# Nanobody variants against a bacterial Clp R domain

The target was a bacterial Clp R domain-containing protein, possibly represented here by a single domain. The site lay across several helices and their neighbouring loops, and the binder was a 121-residue nanobody (VHH), numbered sequentially along its chain. All structures and effects on binding came from computational prediction, not measurement.

Target sequence: MTGPEPLRLTEILTTSSAVANYLGQPEVTAGHMLSAIAILRGEMTMESLGRPVSPLVSRIQGGGGAEPRVRELAQRWFARLGGDVGAALDDVQLASFLEELYGLTSET

Starting nanobody: QVQLQESGGGVVGPGGSLRLACAFSGRTSSILALAWFRQTPGEERDFVAAIDTVFGLISYGDFVEGRFTITRDNAKNTVNLQMNFLKPEDTADYYCAARVRIGRYYSVNYWGQGTQVTVSS

Computed backbone of the complex, before any changes:
């Protein structure tokens, strides 16, 4: 392996859901998604978020388990993949995705 | 690890409707996204529709123009494609695909065998 594995949107979505579930929270926030990216990059661990709140929580709550603005962001990027749902985000795309996420976290 | 089986293809007149189904089995909790593609002989596969398993995000190919609808039925482990207002140019083999996580940082695509849709005047 000559470099770090590129990040895929589907993996970001899945890991974001796992972060929210670990924290016992019903909706994926921009903060959860930023944490997911850091975990996928090997920059932090799930355990660094604290103790799990509910180890038995089921994720059968439907496909709308994200805050509206986070869902909107994810939808725009999902649509751009044009069927290559397993495509990795290149460095430029990941930077843009991260900037949009940070914008959502600054809106208190 | 994941098996895919399409059904529902057939012959229909222009303006008609068909509903394709794709049953998936195996390690279904590892499925990240489900999609439909189509292919005519001698051409590359065209993207038709996709749905992710986490947020239910949906994407369609440009040629769909609102005529097709992708849905997922978690209870039946199926993904369906409702096709309305069919045109002769929709004639193709339709394939179901699944993006499946196989490791912490790795995922792969699995494909079904295809189901033929023929729209004839």
């Amino acid at each position: 392996m000559t470099g770090p594995e590129p990040l895929r949107l589907t993996e970001i979505l899945t890991t974001s859901s796992a972060v929210a579930n670990y924290l016992g929270q019903p909706e994926v926030t921009a903060g959860h998604m930023l944490s997911a990216i850091a975990i996928l990059r090997g920059e932090m661990t799930m355990e660094s978020l604290g103790r799990p709140v509910s180890p038995l929580v089921s994720r059968i709550q439907g496909g709308g388990g994200a805050e509206p603005r986070v869902r909107e962001l994810a939808q725009r990027w999902f649509a751009r993949l044009g069927g290559d749902v397993g495509a990795a985000l290149d460095d430029v795309q990941l930077a843009s995705f991260l900037e949009e996420l940070y914008g959502l976290t600054s809106e208190t | 690890q994941v098996q895919l089986q399409e059904s529902g293809g057939g012959v229909v007149g222009p303006g008609g409707s068909l509903r394709l189904a794709c049953a998936f089995s195996g390690r279904t909790s590892s499925i990240l996204a489900l999609a439909w593609f189509r292919q005519t002989p001698g051409e590359e596969r065209d993207f038709v529709a996709a749905i992710d398993t986490v947020f239910g995000l949906i994407s369609y190919g440009d040629f769909v123009e609102g005529r097709f609808t992708i849905t997922r039925d978690n209870a039946k482990n199926t993904v369906n494609l409702q096709m309305n207002f069919l045109k002769p140019e929709d004639t193709a083999d339709y394939y179901c695909a699944a993006r499946v996580r196989i490791g912490r940082y790795y995922s792969v695509n699995y494909w079904g065998q295809g189901t033929q849709v023929t729209v004839s005047s």

In the starting model, the nanobody's CDR2 loop lay against target residues Leu13, Thr14, Arg71, Ala74, Gln75 and Phe78. CDR1 and the framework reached the target's Thr10 and its loop from Gly82 to Val85, while CDR3 approached the target's N-terminal stretch. Each variant was made from the best design so far and compared with it.

## CDR2 and its flanking loops

The first variant changed Ser107 to Tyr in CDR3, where the serine only grazed the target's Arg8 and Glu11. This was predicted to impair binding severely, and the starting design was retained. No reliable pose emerged. The ring may have been too bulky for this position, although the serine's faint contacts did not explain so large an effect.

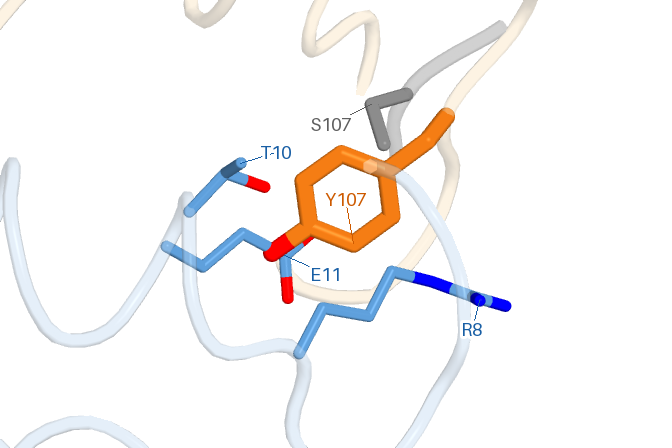
Ser107 to Tyr is overlaid on the earlier pose, with the old side chain in gray, the new one in orange and target residues Arg8, Thr10 and Glu11 in blue. In every panel, a dashed line is a polar contact in that particular model; the discussion ignores those that don't recur across predictions.

Next, Phe55 to Arg in CDR2 was combined with Tyr105 to Asp and Ser107 to Arg in CDR3. Phe55 had nestled among the target's Leu13, Val28, Met33, Ala66 and Ala74, with a backbone hydrogen bond to its Arg71. Tyr105 had rested on target Leu40, and Ser107 had been marginal. Predicted binding fell sharply, and the variant could not be placed with confidence. Burying a charge in a nonpolar pocket is costly, which made Arg55 a plausible but unisolated cause.

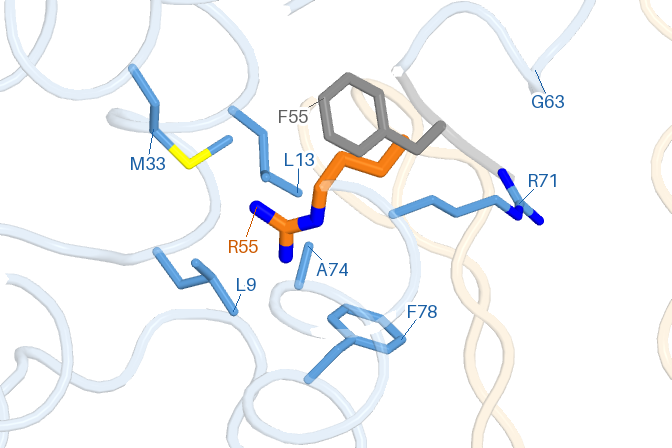
Phe55 to Arg is overlaid on the earlier pose near target Leu13, Met33, Arg71 and Ala74.

Asp52 to Phe and Gly56 to Tyr, both in CDR2, were tested with Tyr106 to Ala in CDR3. Asp52 had lain against the target's Leu13 and Phe78, Gly56 had brushed its Arg71, and Tyr106 had leaned on its Glu5. Together the mutations were predicted to impair binding greatly. The model gave no dependable pose. Two added rings could have crowded CDR2, and losing glycine could have strained its turn.

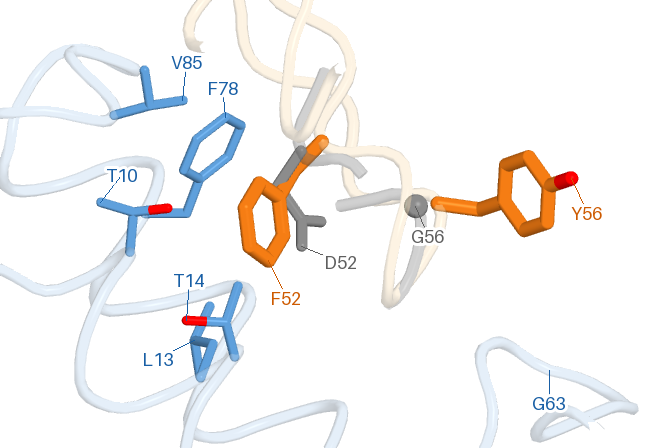
Asp52 to Phe and Gly56 to Tyr are shown with target Leu13, Thr14, Gly63 and Phe78.

Another variant joined Leu32 to Arg in CDR1 with Asp52 to Glu and Leu57 to Met in CDR2. Leu32 had touched the target's Thr10 and Thr14, Asp52 its Leu13 and Phe78, and Leu57 the helix face formed by its Arg71, Ala74, Gln75 and Phe78. A large loss of binding was predicted, with no trustworthy pose. Replacing both leucines may have loosened the packing, but the three effects could not be separated.

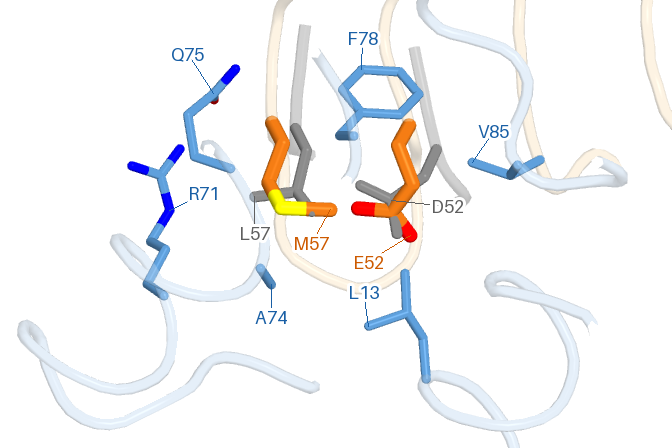
Leu57 to Met and Asp52 to Glu appear beside target Leu13, Ala74, Gln75 and Phe78.

Val54 to Leu and Phe55 to Tyr in CDR2 were accompanied by Arg99 to Phe in CDR3. Val54 had sat on the target's Leu13 and Thr14, and Phe55 in the adjacent pocket. Arg99 had contacted target Gly86, close to the like charge of target Arg8. This set was predicted to impair binding heavily, and its placement was uncertain. The CDR2 changes were chemically modest, but even an added hydroxyl can be costly if buried without a partner.

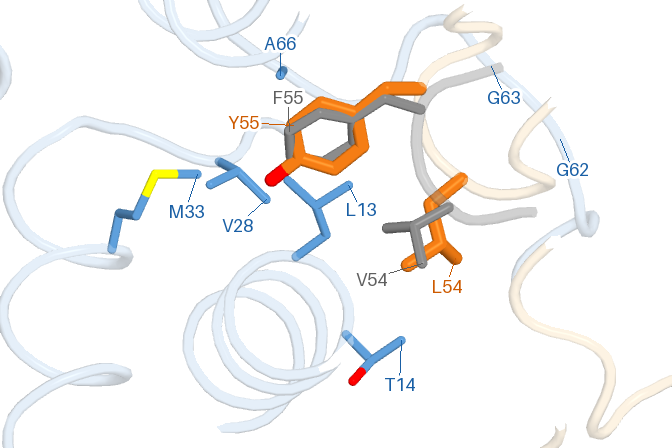
Phe55 to Tyr and Val54 to Leu are shown with target Leu13, Thr14, Val28, Met33 and Ala66.

The following variant carried Val54 to Ile, Leu57 to Pro and Ser107 to Gly. These replaced the nanobody's contact with target Leu13 and Thr14, its contact along the helix from target Arg71 to Phe78, and the peripheral CDR3 serine. Predicted binding was far weaker, so the starting design remained the best so far. No credible pose was found. Proline restricts the backbone and has less reach than leucine, so it may have distorted CDR2.

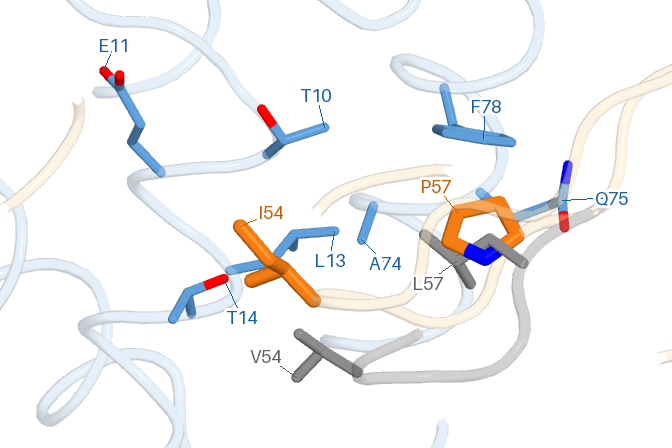
Leu57 to Pro and Val54 to Ile are overlaid on the earlier pose by target Leu13, Thr14, Ala74, Gln75 and Phe78.

## CDR1 and the surface around target Phe78

Ala33 to Val was tested alone in CDR1, where the alanine had touched the target's Val85. The mutation was predicted to improve binding, and this variant became the best design so far. Valine kept the Val85 contact and also reached the target's Thr10 and Phe78, suggesting that its two extra methyl groups filled a small, largely nonpolar gap. The gain came even though nanobody Asp52 lost its contact with target Leu13, and nanobody Tyr106 its contact with target Glu5.

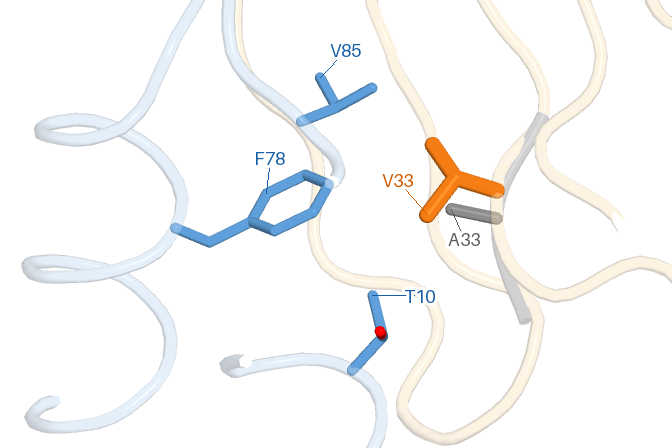
Ala33 to Val is shown among target Thr10, Phe78 and Val85.

With Val33 in place, Phe55 to Asp, Gly56 to Glu and Arg99 to Gly were introduced together. Phe55 had filled the pocket by target Leu13 and Met33, Gly56 had skimmed target Arg71, and Arg99 had met target Gly86. The prediction was a severe impairment of binding, without a reliable pose. A short carboxylate would be a poor substitute for a buried ring, though the other mutations may also have contributed.

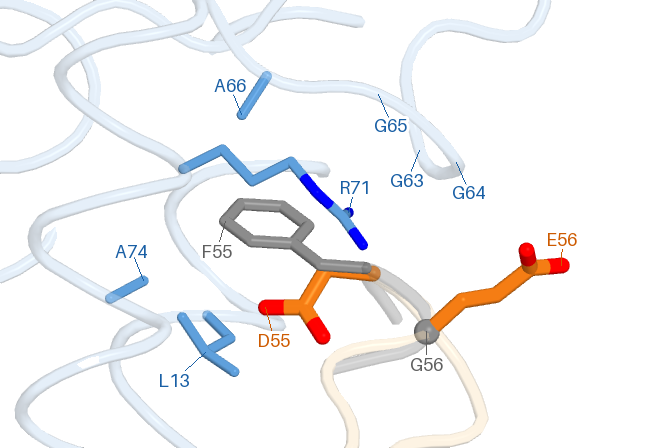
Phe55 to Asp and Gly56 to Glu are overlaid on the earlier pose near target Leu13, Ala66, Arg71 and Ala74.

Leu32 to Pro, Phe55 to Trp and Ser59 to Leu came next. Leu32 had rested on target Thr10, Phe55 in its pocket, and CDR2's Ser59 on target Phe78. The variant was predicted to impair binding and was set aside.

Trp55 kept the pocket contacts and backbone bond, added the target's Gly63 and Val70, and hydrogen-bonded to its Ser17. Leu59 extended to the target's Ala79, Gly82 and Gly83, while Pro32 only brushed its Thr10 and Val85. The pose shifted, and nanobody Arg99 gained a salt bridge with target Asp84. However, framework Phe47 left target Gly82 and Gly83, and CDR2's Ala50 left target Phe78. The larger side chains may have won local contacts at the expense of the overall fit.

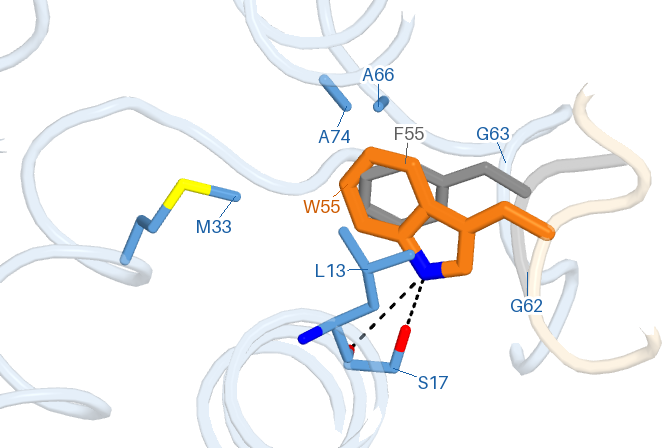
Phe55 to Trp is shown with target Leu13, Ser17, Met33, Gly63, Ala66 and Ala74.

## The centre of the interface and its rim

Val54 to Tyr altered only the CDR2 residue that sat on the target's Leu13 and Thr14. It was predicted to impair binding strongly. Tyrosine still touched Thr14 but no longer reached Leu13, suggesting that the rigid ring could not settle where valine had fitted.

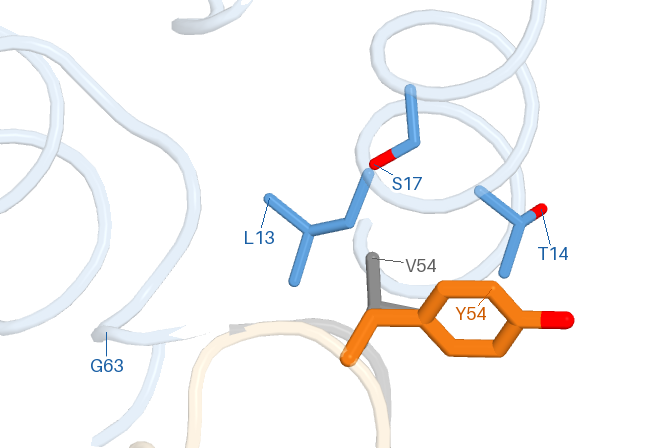
Val54 to Tyr appears beside target Leu13, Thr14 and Ser17.

Arg99 to Glu reversed the charge of the CDR3 residue that lay against target Gly86 and near target Arg8. A steep drop in binding was predicted, and no confident placement was obtained. Removing an apparent repulsion had therefore not helped. The contacts did not explain this, although arginine may have supported the loop's shape or suited the target's overall negative charge.

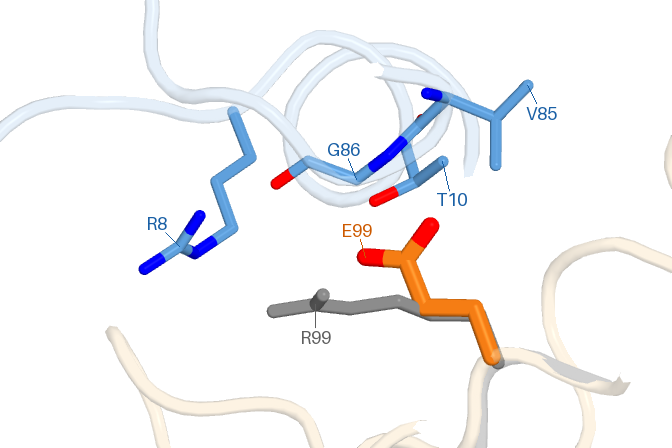
Arg99 to Glu is overlaid on the earlier pose near target Arg8, Val85 and Gly86.

Leu57 to Tyr replaced the CDR2 side chain lying along the target's Arg71, Ala74, Gln75 and Phe78. On its own, this was predicted to impair binding severely, leaving the pose unresolved. Since the variants containing Met57 or Pro57 had also fared poorly, this helix face may have required leucine's particular branched shape.

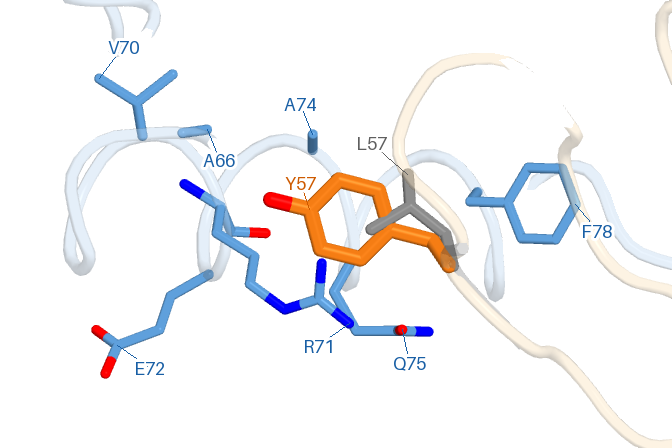
Leu57 to Tyr is overlaid on the earlier pose along target Arg71, Ala74, Gln75 and Phe78.

Val54 to Gln and Ile58 to Tyr in CDR2 were combined with Arg101 to Tyr in CDR3. Val54 had contacted the target's Leu13 and Thr14, Ile58 had bonded through its backbone to target Gln75, and Arg101 had grazed target Thr14. Predicted binding was essentially unchanged, and the Val33 design was kept.

Gln54 preserved both of valine's contacts and hydrogen-bonded to target Ser17, perhaps because it could flex where tyrosine could not. Tyr58 kept the backbone bond and also leaned on target Gln75, whereas Tyr101 made no lasting contact. Nanobody Ser59 gained a hydrogen bond to the backbone of target Ala79, but nanobody Leu32 lost target Thr10. Gains and losses may have cancelled.

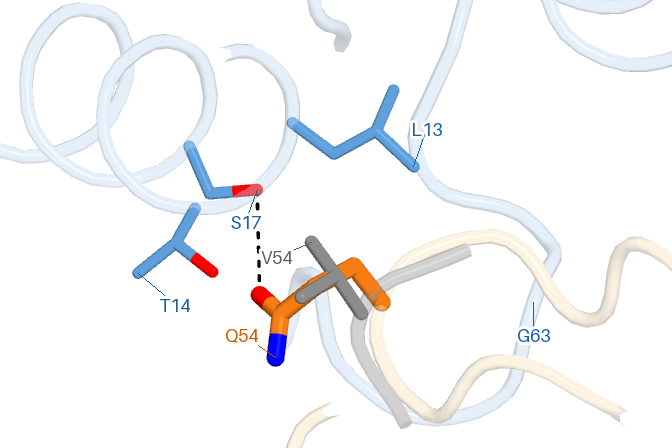
Val54 to Gln is shown with target Leu13, Thr14 and Ser17.

Ser59 to Lys lengthened the small CDR2 residue beside target Phe78. The model predicted that this would impair binding greatly. Lysine reached the target's Ala79, Gly82 and Gly83 as well as Phe78, but formed no salt bridge, and nanobody Leu57 lost target Arg71. Leu59 had entered the same space in another weaker variant, suggesting that bulk here disturbed the neighbouring packing.

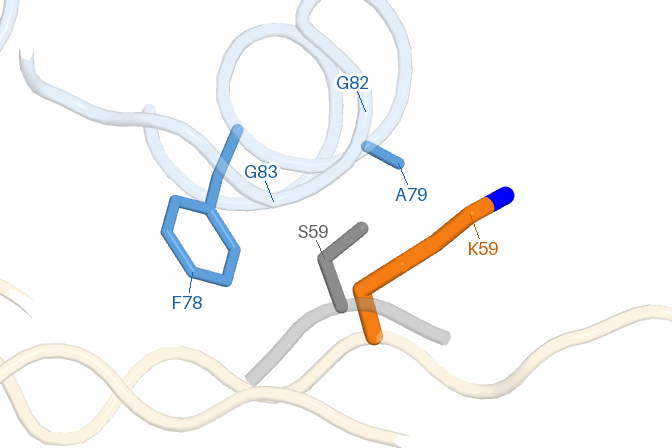
Ser59 to Lys is shown against target Phe78, Ala79, Gly82 and Gly83.

Val54 to Ile was then paired with two CDR3 mutations, Tyr106 to Gly and Asn109 to Asp. Only Val54, on target Leu13 and Thr14, had been in steady contact. Binding was predicted to suffer badly, and no dependable pose resulted. Isoleucine may have fitted poorly, or the other changes may have unsettled CDR3, but this variant could not distinguish the two.

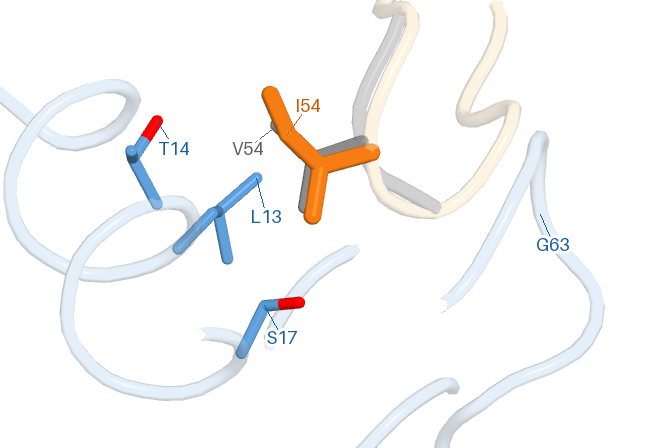
Val54 to Ile appears with target Leu13, Thr14 and Ser17.

Asp52 to His changed a single CDR2 residue that contacted target Phe78. A major impairment of binding was predicted, and the complex could not be modelled with confidence. As in the variant containing Phe52, a ring may have been too wide for this position, or the lost carboxylate may have helped to organise the loop.

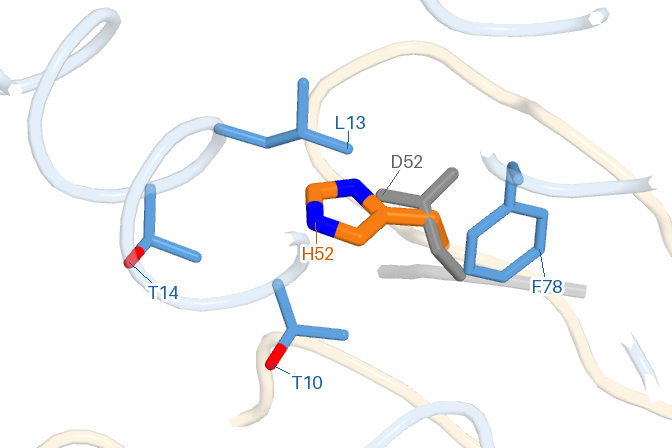
Asp52 to His is shown near target Thr10, Leu13, Thr14 and Phe78.

## CDR3 and the target's N-terminal stretch

Arg101 to Gly, Gly103 to Glu and Arg104 to Glu made CDR3 considerably more acidic. Arg101 had just reached target Thr14, and the other two had no persistent contact. The combination was predicted to leave binding about the same and was not carried forward. None of the new residues engaged the target steadily, although framework Phe37 gained a contact with target Val85. This part of the loop probably faced solvent, where charge mattered little.

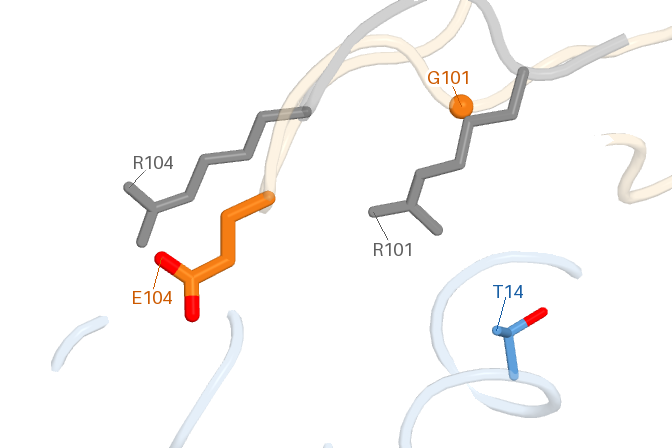
Arg101 to Gly and Arg104 to Glu are shown with target Thr14.

Tyr105 to Phe removed the hydroxyl from a CDR3 residue that, in the Val33 design, only brushed target Glu11. No appreciable change in binding was predicted, and the tyrosine was retained. Phenylalanine made faint contacts with the target's Glu5, Arg8, Glu11 and Leu40. Neither ring appeared to engage this mostly charged patch firmly.

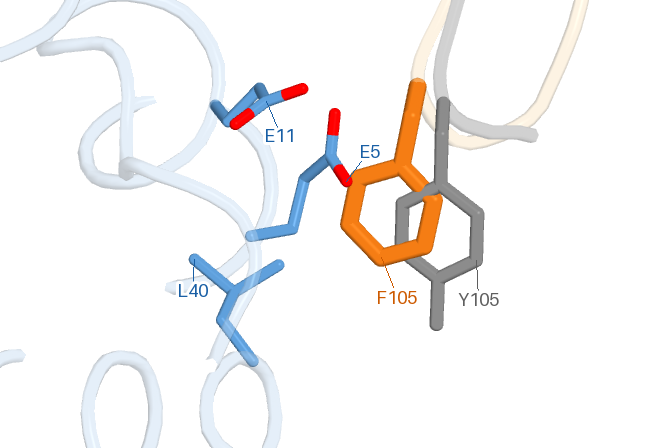
Tyr105 to Phe appears near target Glu5, Glu11 and Leu40.

Asp52 to Glu in CDR2 was combined with Tyr105 to Arg and Ser107 to Asn in CDR3. Asp52 had rested on target Phe78, while Tyr105 and Ser107 had grazed target Glu11 and Arg8, respectively. The three together were predicted to improve binding, and the variant became the best design so far.

Arg105 lay against target Glu5 and formed salt bridges with it and with target Glu11. It also hydrogen-bonded to the backbone of target Pro6 and, through its own backbone, to target Arg8, despite their like charges. Glu52 kept target Phe78 and regained target Leu13, while Asn107 stayed marginal beside target Arg8. Charge pairing was a likely contributor, consistent with the poor result of the variant containing Asp105, but no mutation was isolated. Glu52 had also appeared in a much weaker variant, where its companions may have been responsible.

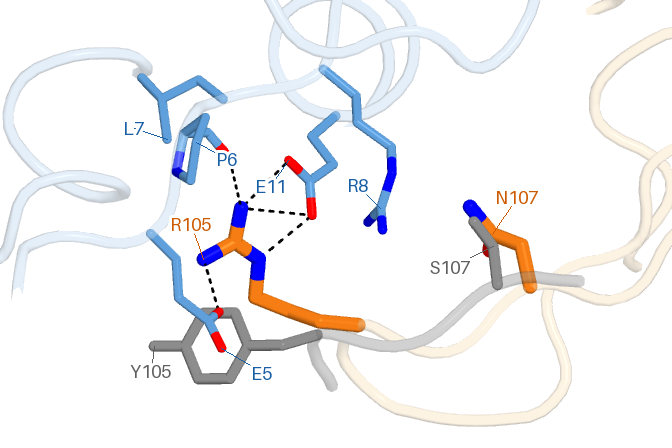
Tyr105 to Arg and Ser107 to Asn are shown with target Glu5, Pro6, Arg8 and Glu11.

## The resulting design

The best design overall carried Ala33 to Val, Asp52 to Glu, Tyr105 to Arg and Ser107 to Asn. It was predicted to bind far better than the starting nanobody, although confidence in its modelled interface was only moderate.

Final nanobody: QVQLQESGGGVVGPGGSLRLACAFSGRTSSILVLAWFRQTPGEERDFVAAIETVFGLISYGDFVEGRFTITRDNAKNTVNLQMNFLKPEDTADYYCAARVRIGRRYNVNYWGQGTQVTVSS

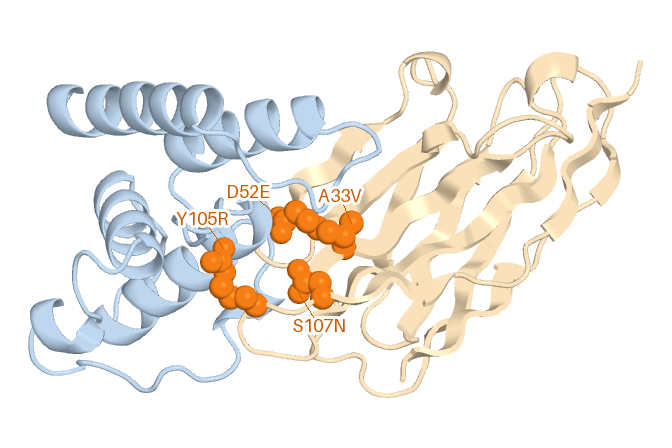
The final complex is shown with the target in pale blue, the nanobody in pale orange and the side chains that differ from the start as orange spheres.

## What the target favored

The predictions favored a closely fitted CDR2. Nanobody Phe55 filled the nonpolar pocket of target Leu13, Val28, Met33, Ala66 and Ala74, and Leu57 covered the adjoining helix face. Backbone hydrogen bonds from nanobody positions 55, 56 and 58 tied the loop to target Arg71 and Gln75. Position 54 suited valine, or glutamine in one combination. Around target Phe78, the preferred residues were an acidic one at nanobody position 52 and small ones at 50 and 59, with framework Phe47 resting on target Gly82 and Gly83.

Outside CDR2, the predictions favored a small branched hydrophobe at position 33, the only improvement isolated by a single mutation, though only its contact with target Val85 persisted in the final model. They also favored keeping nanobody Arg99 and, as part of a combination, placing arginine at 105 to meet target Glu5 and Glu11. Nanobody positions 101, 103 and 104 appeared tolerant.

The predictions disfavored rings at nanobody positions 52, 54, 57 and 107, long side chains at 59 and charge reversal at 99. Every variant that replaced Phe55 was also predicted to bind less well, although each carried other mutations. Added contacts appeared useful only when the existing fit was largely preserved.